Side-chain changes in a minibinder against a Glutamicibacter DUF861 protein

This site asks a binder to satisfy acidic side chains, aromatic rings and exposed backbone groups at once, largely along β-strands. Charges need partners, hydrogen bonds need the right geometry, and nonpolar surfaces need a close fit. The target is a DUF861 domain-containing protein from Glutamicibacter, and the binder is a helical chain of 93 residues. All structures and changes in binding described here come from computation, not experiment.

Target sequence: MTGFSSQPTSDELLELPITHHPINTAQRIEGQVPATTGFQQLSNLGEAEIGIWEMSPGAMQDIEADEYFAVLRGRGQLQILAEDGTVAQDFTLAAGTSLRLTAGMRTRWTVAETLRKIYFTL

Starting binder sequence: NLFNEEDKEILREVMKEFKEKYEKGEIKKDYGKELEDKEERKRAERKLKRIMRRYMRFGMSKEEFMEQLAKLMEEFGISFEELKELFEEILNQ

Backbone model:
């Protein structure tokens, strides 16, 4: 346990300080401001990890695992790419947005206001 | 496929650095065990994959990543060679 109470309040989840690191080079998008990201594992439910992830204003690309997430705060956009690299789906991210990501999805994240999500991943 | 070719290059370079530290005794543990139990091996693979994704995707330092690799070896009692075998299997999925 990394300093959380056994049952953190919503304020604790929203305000937990998260240390950020530069995104790796594979996540950078040419011509866009690179973001920073960080995370804090909170718990496990069976084999699933539950945690908080945060991304600063900027952009990144990613290859996803099986995950479910809900946005706790922030604002941005999430694009799911087709195999040929075109945008297949485009979602606005704001508090309350929730989505299921499947392993292998290629994504682009663009954040305007620091985005924090709670995630569940295997 | 969770890792593209650039990801694999980055991950293999860090594994090379981890190997060098292991050979110098800076990362102490070679527990000598091969994982013969399919369920235990699958659990180790799952944990290693998660550690690799944390490093590549979620924001983790290289030092912390290597610490996590060493902890995984200790948890499962495995050799560096077994760790490397699992690592490569994950990259080739």
């Amino acid at each position: 346990m990394t300093g959380f109470s056994s049952q953190p309040t919503s304020d604790e989840l929203l305000e937990l300080p998260i240390t950020h690191h530069p995104i790796n080079t594979a996540q950078r998008i040419e011509g866009q401001v690179p973001a920073t990201t960080g995370f804090q594992q909170l718990s496990n439910l069976g084999e699933a990890e539950i945690g908080i992830w945060e991304m600063s204003p900027g952009a990144m690309q990613d290859i996803e695992a099986d995950e479910y997430f809900a946005v706790l705060r922030g604002r941005g956009q999430l694009q799911i790419l087709a195999e040929d690299g075109t945008v297949a789906q485009d979602f606005t991210l704001a508090a309350g947005t929730s989505l299921r990501l499947t392993a292998g999805m290629r994504t682009r994240w663009t954040v305007a206001e620091t985005l924090r999500k709670i995630y569940f991943t295997l | 496929n969770l890792f593209n070719e650039e990801d694999k290059e980055i991950l293999r370079e860090v594994m090379k650095e981890f190997k060098e530290k292991y050979e110098k005794g800076e990362i102490k543990k070679d527990y000598g065990k091969e994982l013969e139990d399919k369920e235990e091996r699958k659990r180790a693979e799952r944990k290693l994959k998660r550690i690799m994704r944390r490093y590549m995707r979620f924001g983790m330092s290289k030092e912390e990543f290597m610490e996590q690799l060493a902890k995984l070896m200790e948890e499962f009692g495995i050799s560096f060679e077994e760790l490397k075998e699992l690592f490569e299997e994950i990259l080739n999925q």

In the starting model, the binder's second helix supplies most of the contacts, with others from its N-terminal loop, its first helix and the loop after the second helix. Each step mutates the incumbent, meaning the best design so far, and is judged against it.

Step 1. Variant S61K has a much lower predicted affinity for the target than the incumbent. Binder Ser61, in the loop after the second helix, only grazes target His21, and the longer, positively charged lysine finds no lasting partner. So small a change in contacts does not explain so large a penalty. Ser61 stays.

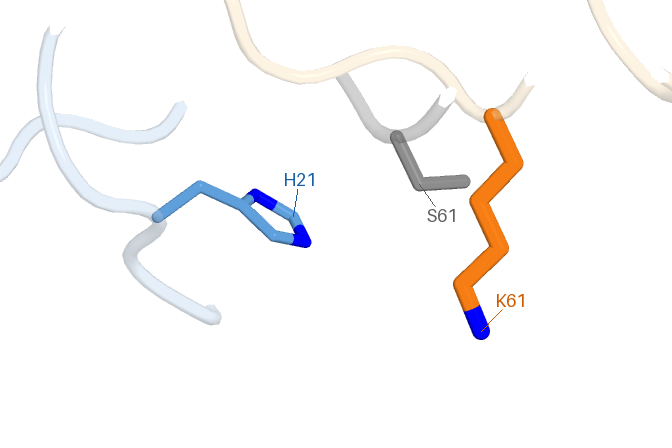
S61K near target His21, with the old side chain in gray, the new one in orange and target residues in blue. The close-ups each come from a single predicted structure, whose polar contacts are dashed; only those that persist from model to model count as bonds in the text.

Step 2. R57W is a probable impairment. Binder Arg57, on the second helix, forms a salt bridge with target Asp62 and a hydrogen bond to the backbone of target Ile63. Tryptophan lies against target Ala26, Gln27 and Asp62 but makes neither bond, and binder Arg54 loses its hydrogen bond to target Gln41. Added packing apparently cannot replace a polar partner for the carboxylate, and the mutation is dropped.

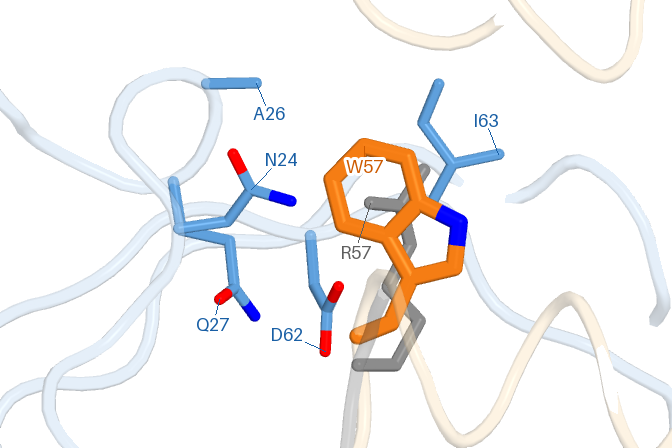
R57W with target Asn24, Ala26, Gln27, Asp62 and Ile63.

Step 3. The interface of R53F+S61H is likely worse than the incumbent's. On the binder's second helix, Arg53 donates a hydrogen bond to the backbone of target Ile63. Phenylalanine covers target Ile63, Glu64 and Ala65 but has no donor, while binder His61 settles against target His21. The missing bond is a plausible cost, although the two mutations cannot be separated. Neither is kept.

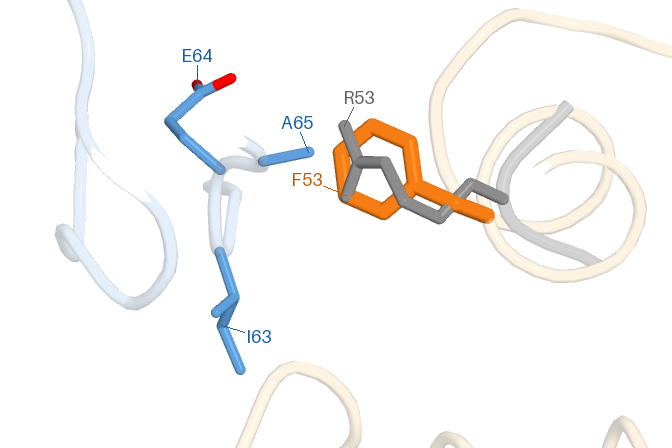
R53F with target Ile63, Glu64 and Ala65.

Step 4. Modelling places M56V+R57G far below the incumbent. No reliable bound arrangement emerges, so new contacts cannot be assigned. Previously, the backbone of binder Met56 bonded to target Asn24, and binder Arg57 engaged target Gln27, Asp62 and Ile63. Glycine removes the side chain that paired with Asp62, and both replacements favor helices less, which may unsettle the end of the second helix. The pair is discarded.

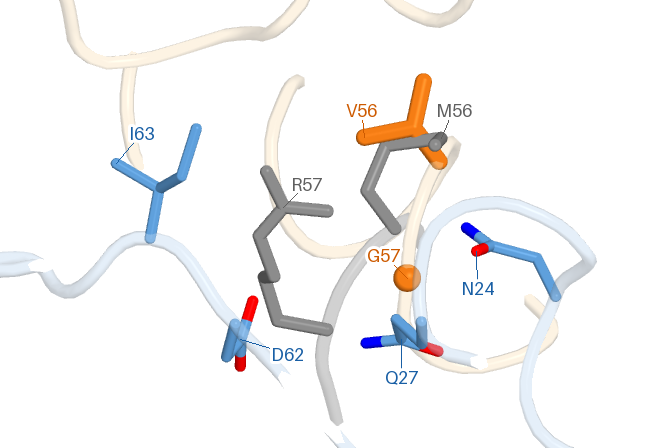
M56V+R57G with target Asn24, Gln27, Asp62 and Ile63.

Step 5. Once R50Y+R53M is made, the predicted interaction is severely undermined. Binder Arg50, on the second helix, forms a salt bridge with target Glu49 and bonds to the backbone of target Glu47. Tyrosine still bonds to Glu49 but offers no charge and misses that backbone. Binder Met53 only brushes target Ile63 and Ala65, and the link from binder Arg54 to target Gln41 also goes. The combined polar losses probably explain the result, and both arginines stay.

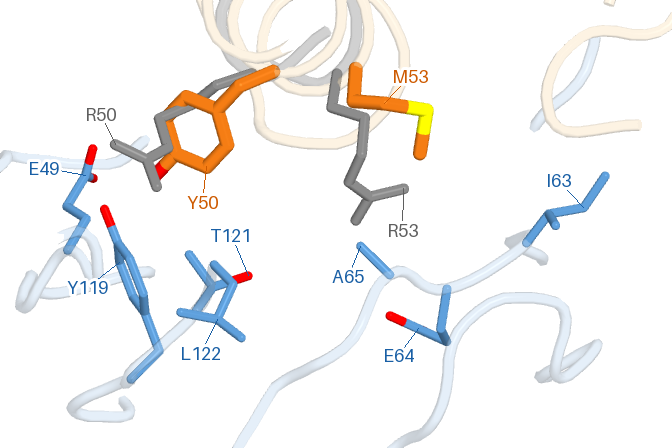
R50Y+R53M with target Glu49, Ile63, Glu64, Ala65, Tyr119, Thr121 and Leu122.

Step 6. Variant N4V+G59I has a lower predicted affinity than the incumbent. In the binder's N-terminal loop, Asn4 rests on target Ile63, which valine scarcely reaches. Just past the second helix, binder Ile59 packs on target Phe39, where glycine made only glancing contact. Binder Arg43 gains a salt bridge to target Glu47, but binder Arg54 again loses target Gln41. Isoleucine may strain a turn suited to glycine, though neither mutation is tested alone. Both are dropped.

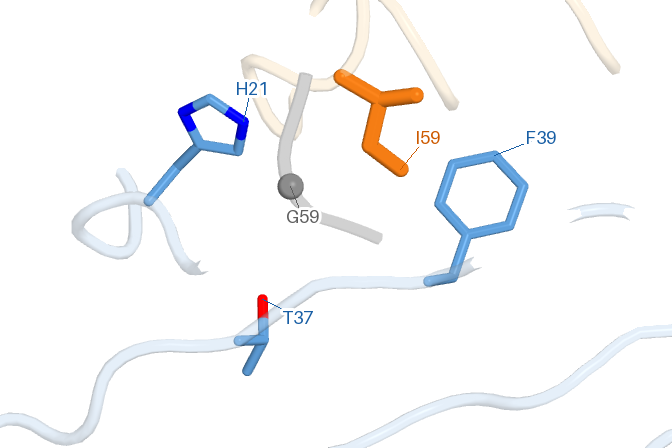
G59I with target His21, Thr37 and Phe39.

Step 7. N4F+F58R is a probable improvement. Whereas binder Asn4 touched only target Ile63, phenylalanine spreads across target Ala26, Gln61, Asp62 and Ile63. At the end of the binder's second helix, Phe58 lay among target Phe39, Trp53 and Tyr119, with a backbone bond to Gly38. Arginine instead meets target His21 and the backbone of Pro22. The broad contact of Phe4 may offset the lost aromatic packing, but credit belongs to the pair, which is carried forward.

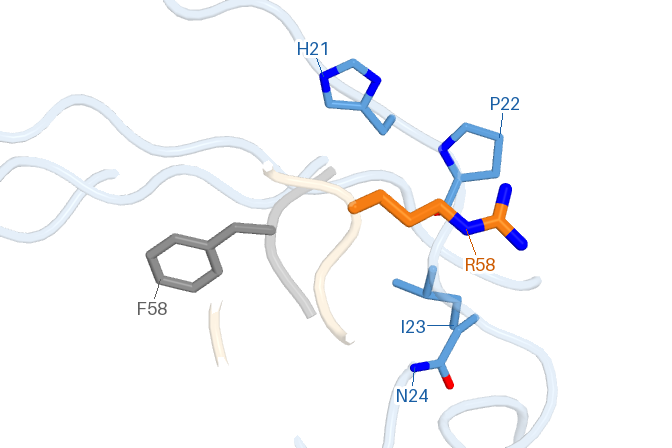
F58R with target His21, Pro22, Ile23 and Asn24, the old binder being laid onto the new pose.

Step 8. The interface of F4M+R58M is likely worse than the incumbent's. Binder Met4 retains target Ala26 and Ile63 but gives up the ring's contacts with Gln61 and Asp62. Binder Met58 leaves target His21 and Pro22 for Phe39, Trp53 and Tyr119. Filling that aromatic cluster is thus not enough here, perhaps because position 4 covers less surface or position 58 loses its charge. The incumbent stands.

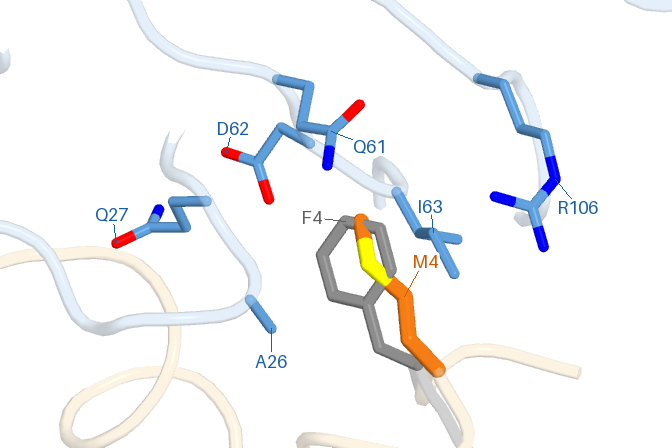
F4M with target Ala26, Gln27, Gln61, Asp62, Ile63 and Arg106.

Step 9. Modelling ranks R57H above the incumbent. At binder position 57, the salt bridge to target Asp62 gives way to a hydrogen bond and close packing with the same residue. Neighboring binder Arg58 moves from target His21 onto Phe39, and its backbone bonds to target Thr37 and Gly38. The compact imidazole seems to satisfy the carboxylate while letting the helix end seat against the target strand. This single mutation joins the incumbent.

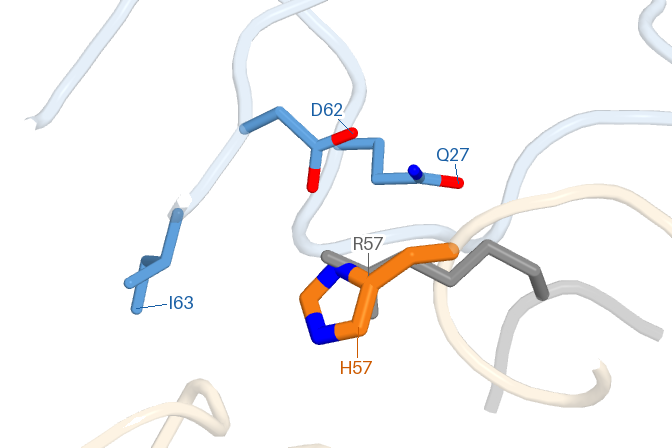
R57H with target Gln27, Asp62 and Ile63.

Step 10. Once M56Q is made, the interaction is predicted to weaken. Binder Gln56 keeps the backbone hydrogen bond that methionine made to target Asn24 and adds a second through its amide side chain. The contacts do not account for the decline, although an exposed hydrogen bond may gain little over bonding to water. Met56 is retained.

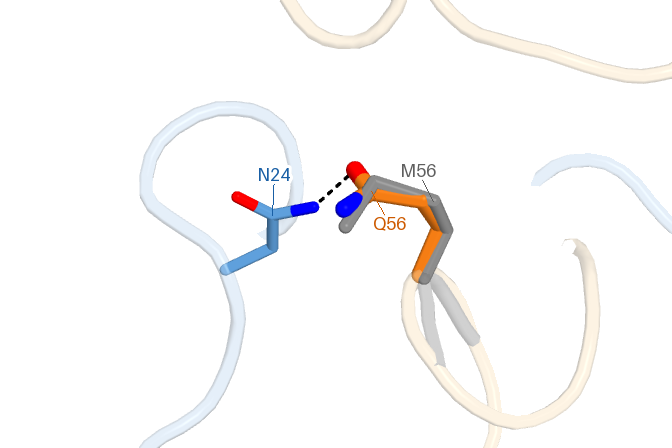
M56Q with target Asn24.

Step 11. Variant L2F+F4K has a lower predicted affinity than the incumbent. In the binder's N-terminal loop, Leu2 fits against target Ala65 and Ala103, whereas phenylalanine only skims Ala103. Binder Lys4 keeps just Ile63 of the target patch that Phe4 covered and brings a positive charge near target Arg106. Poorer packing and repulsion probably both contribute, and neither mutation is adopted.

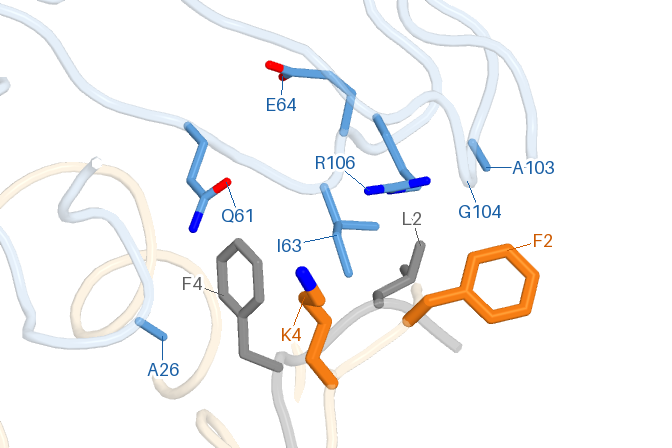
L2F+F4K with target Ala26, Gln61, Ile63, Glu64, Ala103, Gly104 and Arg106.

Step 12. H57A+M60Q is a probable impairment, and a large one. The variant yields no trustworthy docked model. Alanine cannot supply the hydrogen bond from binder His57 to target Asp62, and glutamine puts a polar group where binder Met60, in the loop after the second helix, rested on target Phe39. Either loss could be responsible, so both original residues remain.

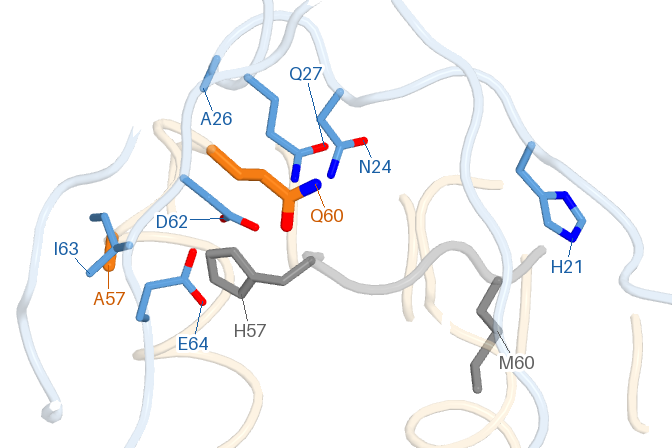
H57A+M60Q laid onto the earlier design's pose, with target His21, Asn24, Ala26, Gln27, Asp62, Ile63 and Glu64.

Step 13. The interface of Q68R is likely worse than the incumbent's. Binder Gln68, on the third helix, has no persistent target contact, and arginine reaches only the fringes of target Phe39 and Gln41. Binder Arg50 gains a bond to the backbone of target Leu122. These contacts leave the decline unexplained, and Gln68 stays.

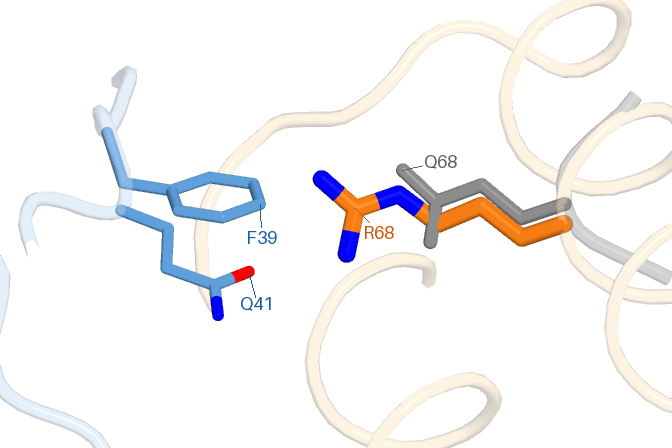
Q68R with target Phe39 and Gln41.

Step 14. Modelling puts F4Q+R50E far below the incumbent. Binder Gln4 touches only target Ile63, and nearby binder Leu2 loses target Ala103. Binder Glu50 forfeits arginine's bond to the backbone of target Glu47 and replaces the salt bridge to target Glu49 with two negative charges close together. Repulsion plausibly compounds the lost packing, and the pair is rejected.

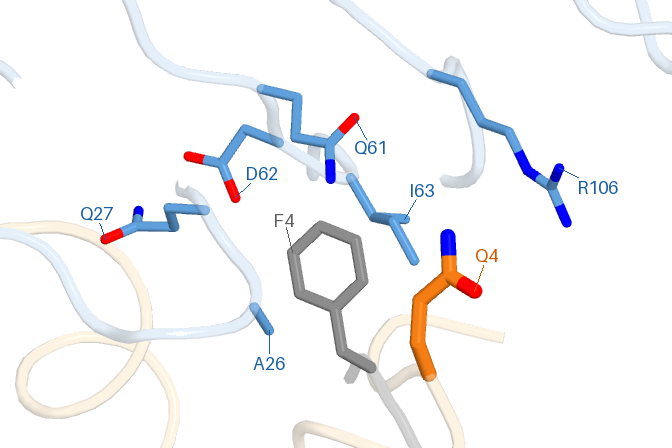
F4Q with target Ala26, Gln27, Gln61, Asp62, Ile63 and Arg106.

Step 15. Once H57M+G59N is made, the modelled interaction is undermined. Binder Met57 abandons target Asp62, histidine's partner, for target Phe39, on which binder Asn59 also packs more fully than glycine did. Binder Arg58 loses that ring and its backbone bonds to target Thr37 and Gly38. The new side chains may crowd it out while leaving Asp62 unsatisfied. Neither is kept.

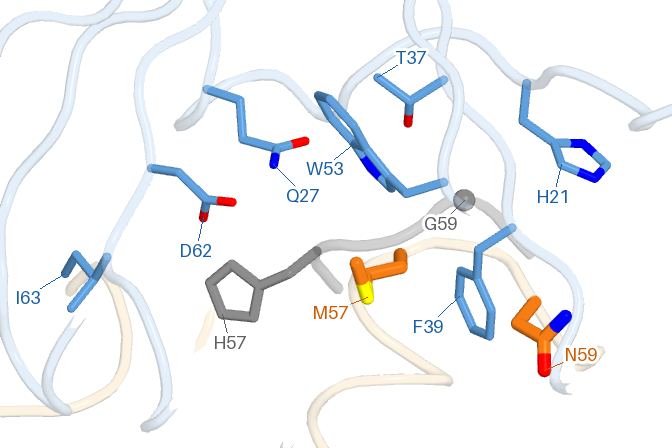
H57M+G59N with target His21, Gln27, Thr37, Phe39, Trp53, Asp62 and Ile63.

Step 16. Variant D7E+R53Y has a higher predicted affinity than the incumbent. On the binder's first helix, Asp7 hardly reaches target Asn24 and Ala26, whereas the longer glutamate packs on both and bonds to Asn24. Binder Tyr53 preserves arginine's bond to the backbone of target Ile63, adds one to that of Ala65 and lies against Glu64 and Ala65. Its hydroxyl may supply what phenylalanine and methionine lacked, though the gain cannot be divided between the mutations. Both are carried forward.

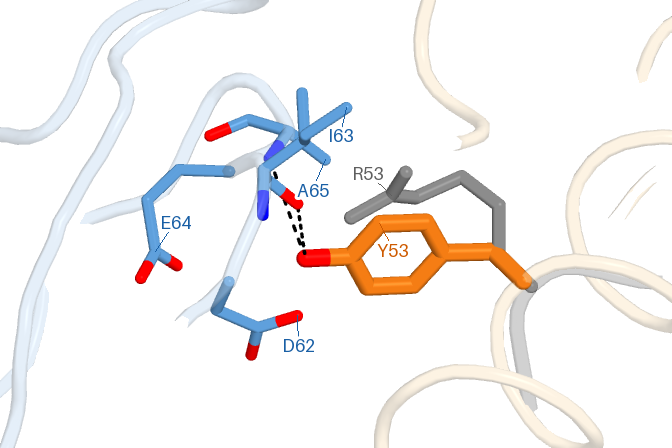
R53Y with target Asp62, Ile63, Glu64 and Ala65.

The best design overall is N4F+D7E+R53Y+R57H+F58R, whose confidently modelled interface is predicted to be far better than the starting one.

Final binder sequence: NLFFEEEKEILREVMKEFKEKYEKGEIKKDYGKELEDKEERKRAERKLKRIMYRYMHRGMSKEEFMEQLAKLMEEFGISFEELKELFEEILNQ

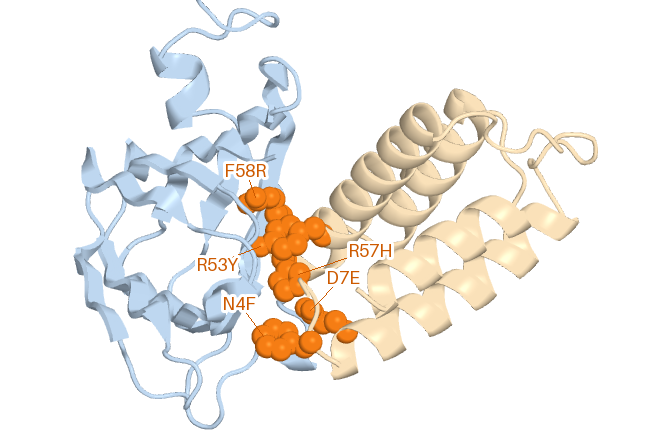
The final complex, with the target in pale blue, the binder in pale orange and side chains that differ from the start as orange spheres.

Along the target stretch from Gln61 to Ala65, the predictions favor rings: phenylalanine at binder position 4 for broad packing, tyrosine at 53 to bond with exposed backbone, and histidine at 57 to bond with Asp62. Target Glu47 and Glu49 are met by binder arginines 46, 50 and 54, while binder glutamates 6 and 7 bond to target Thr25 and Asn24. Binder Arg58 finishes against target Phe39, Trp53 and Tyr119, with a salt bridge to Glu67 despite nearby Lys117, and its backbone pairs with target Gly38. Binder Leu2, Met56 and Met60 complete the interface.

The predictions disfavor an acid at binder position 50, a lysine at 4, side chains at 53 or 57 that fail to hydrogen-bond with the target, and larger residues at 59, 61 or 68. Many of these preferences rest on paired mutations and remain tentative. Overall, the models favor packing that preserves the bonds to the target's carboxylates and backbone.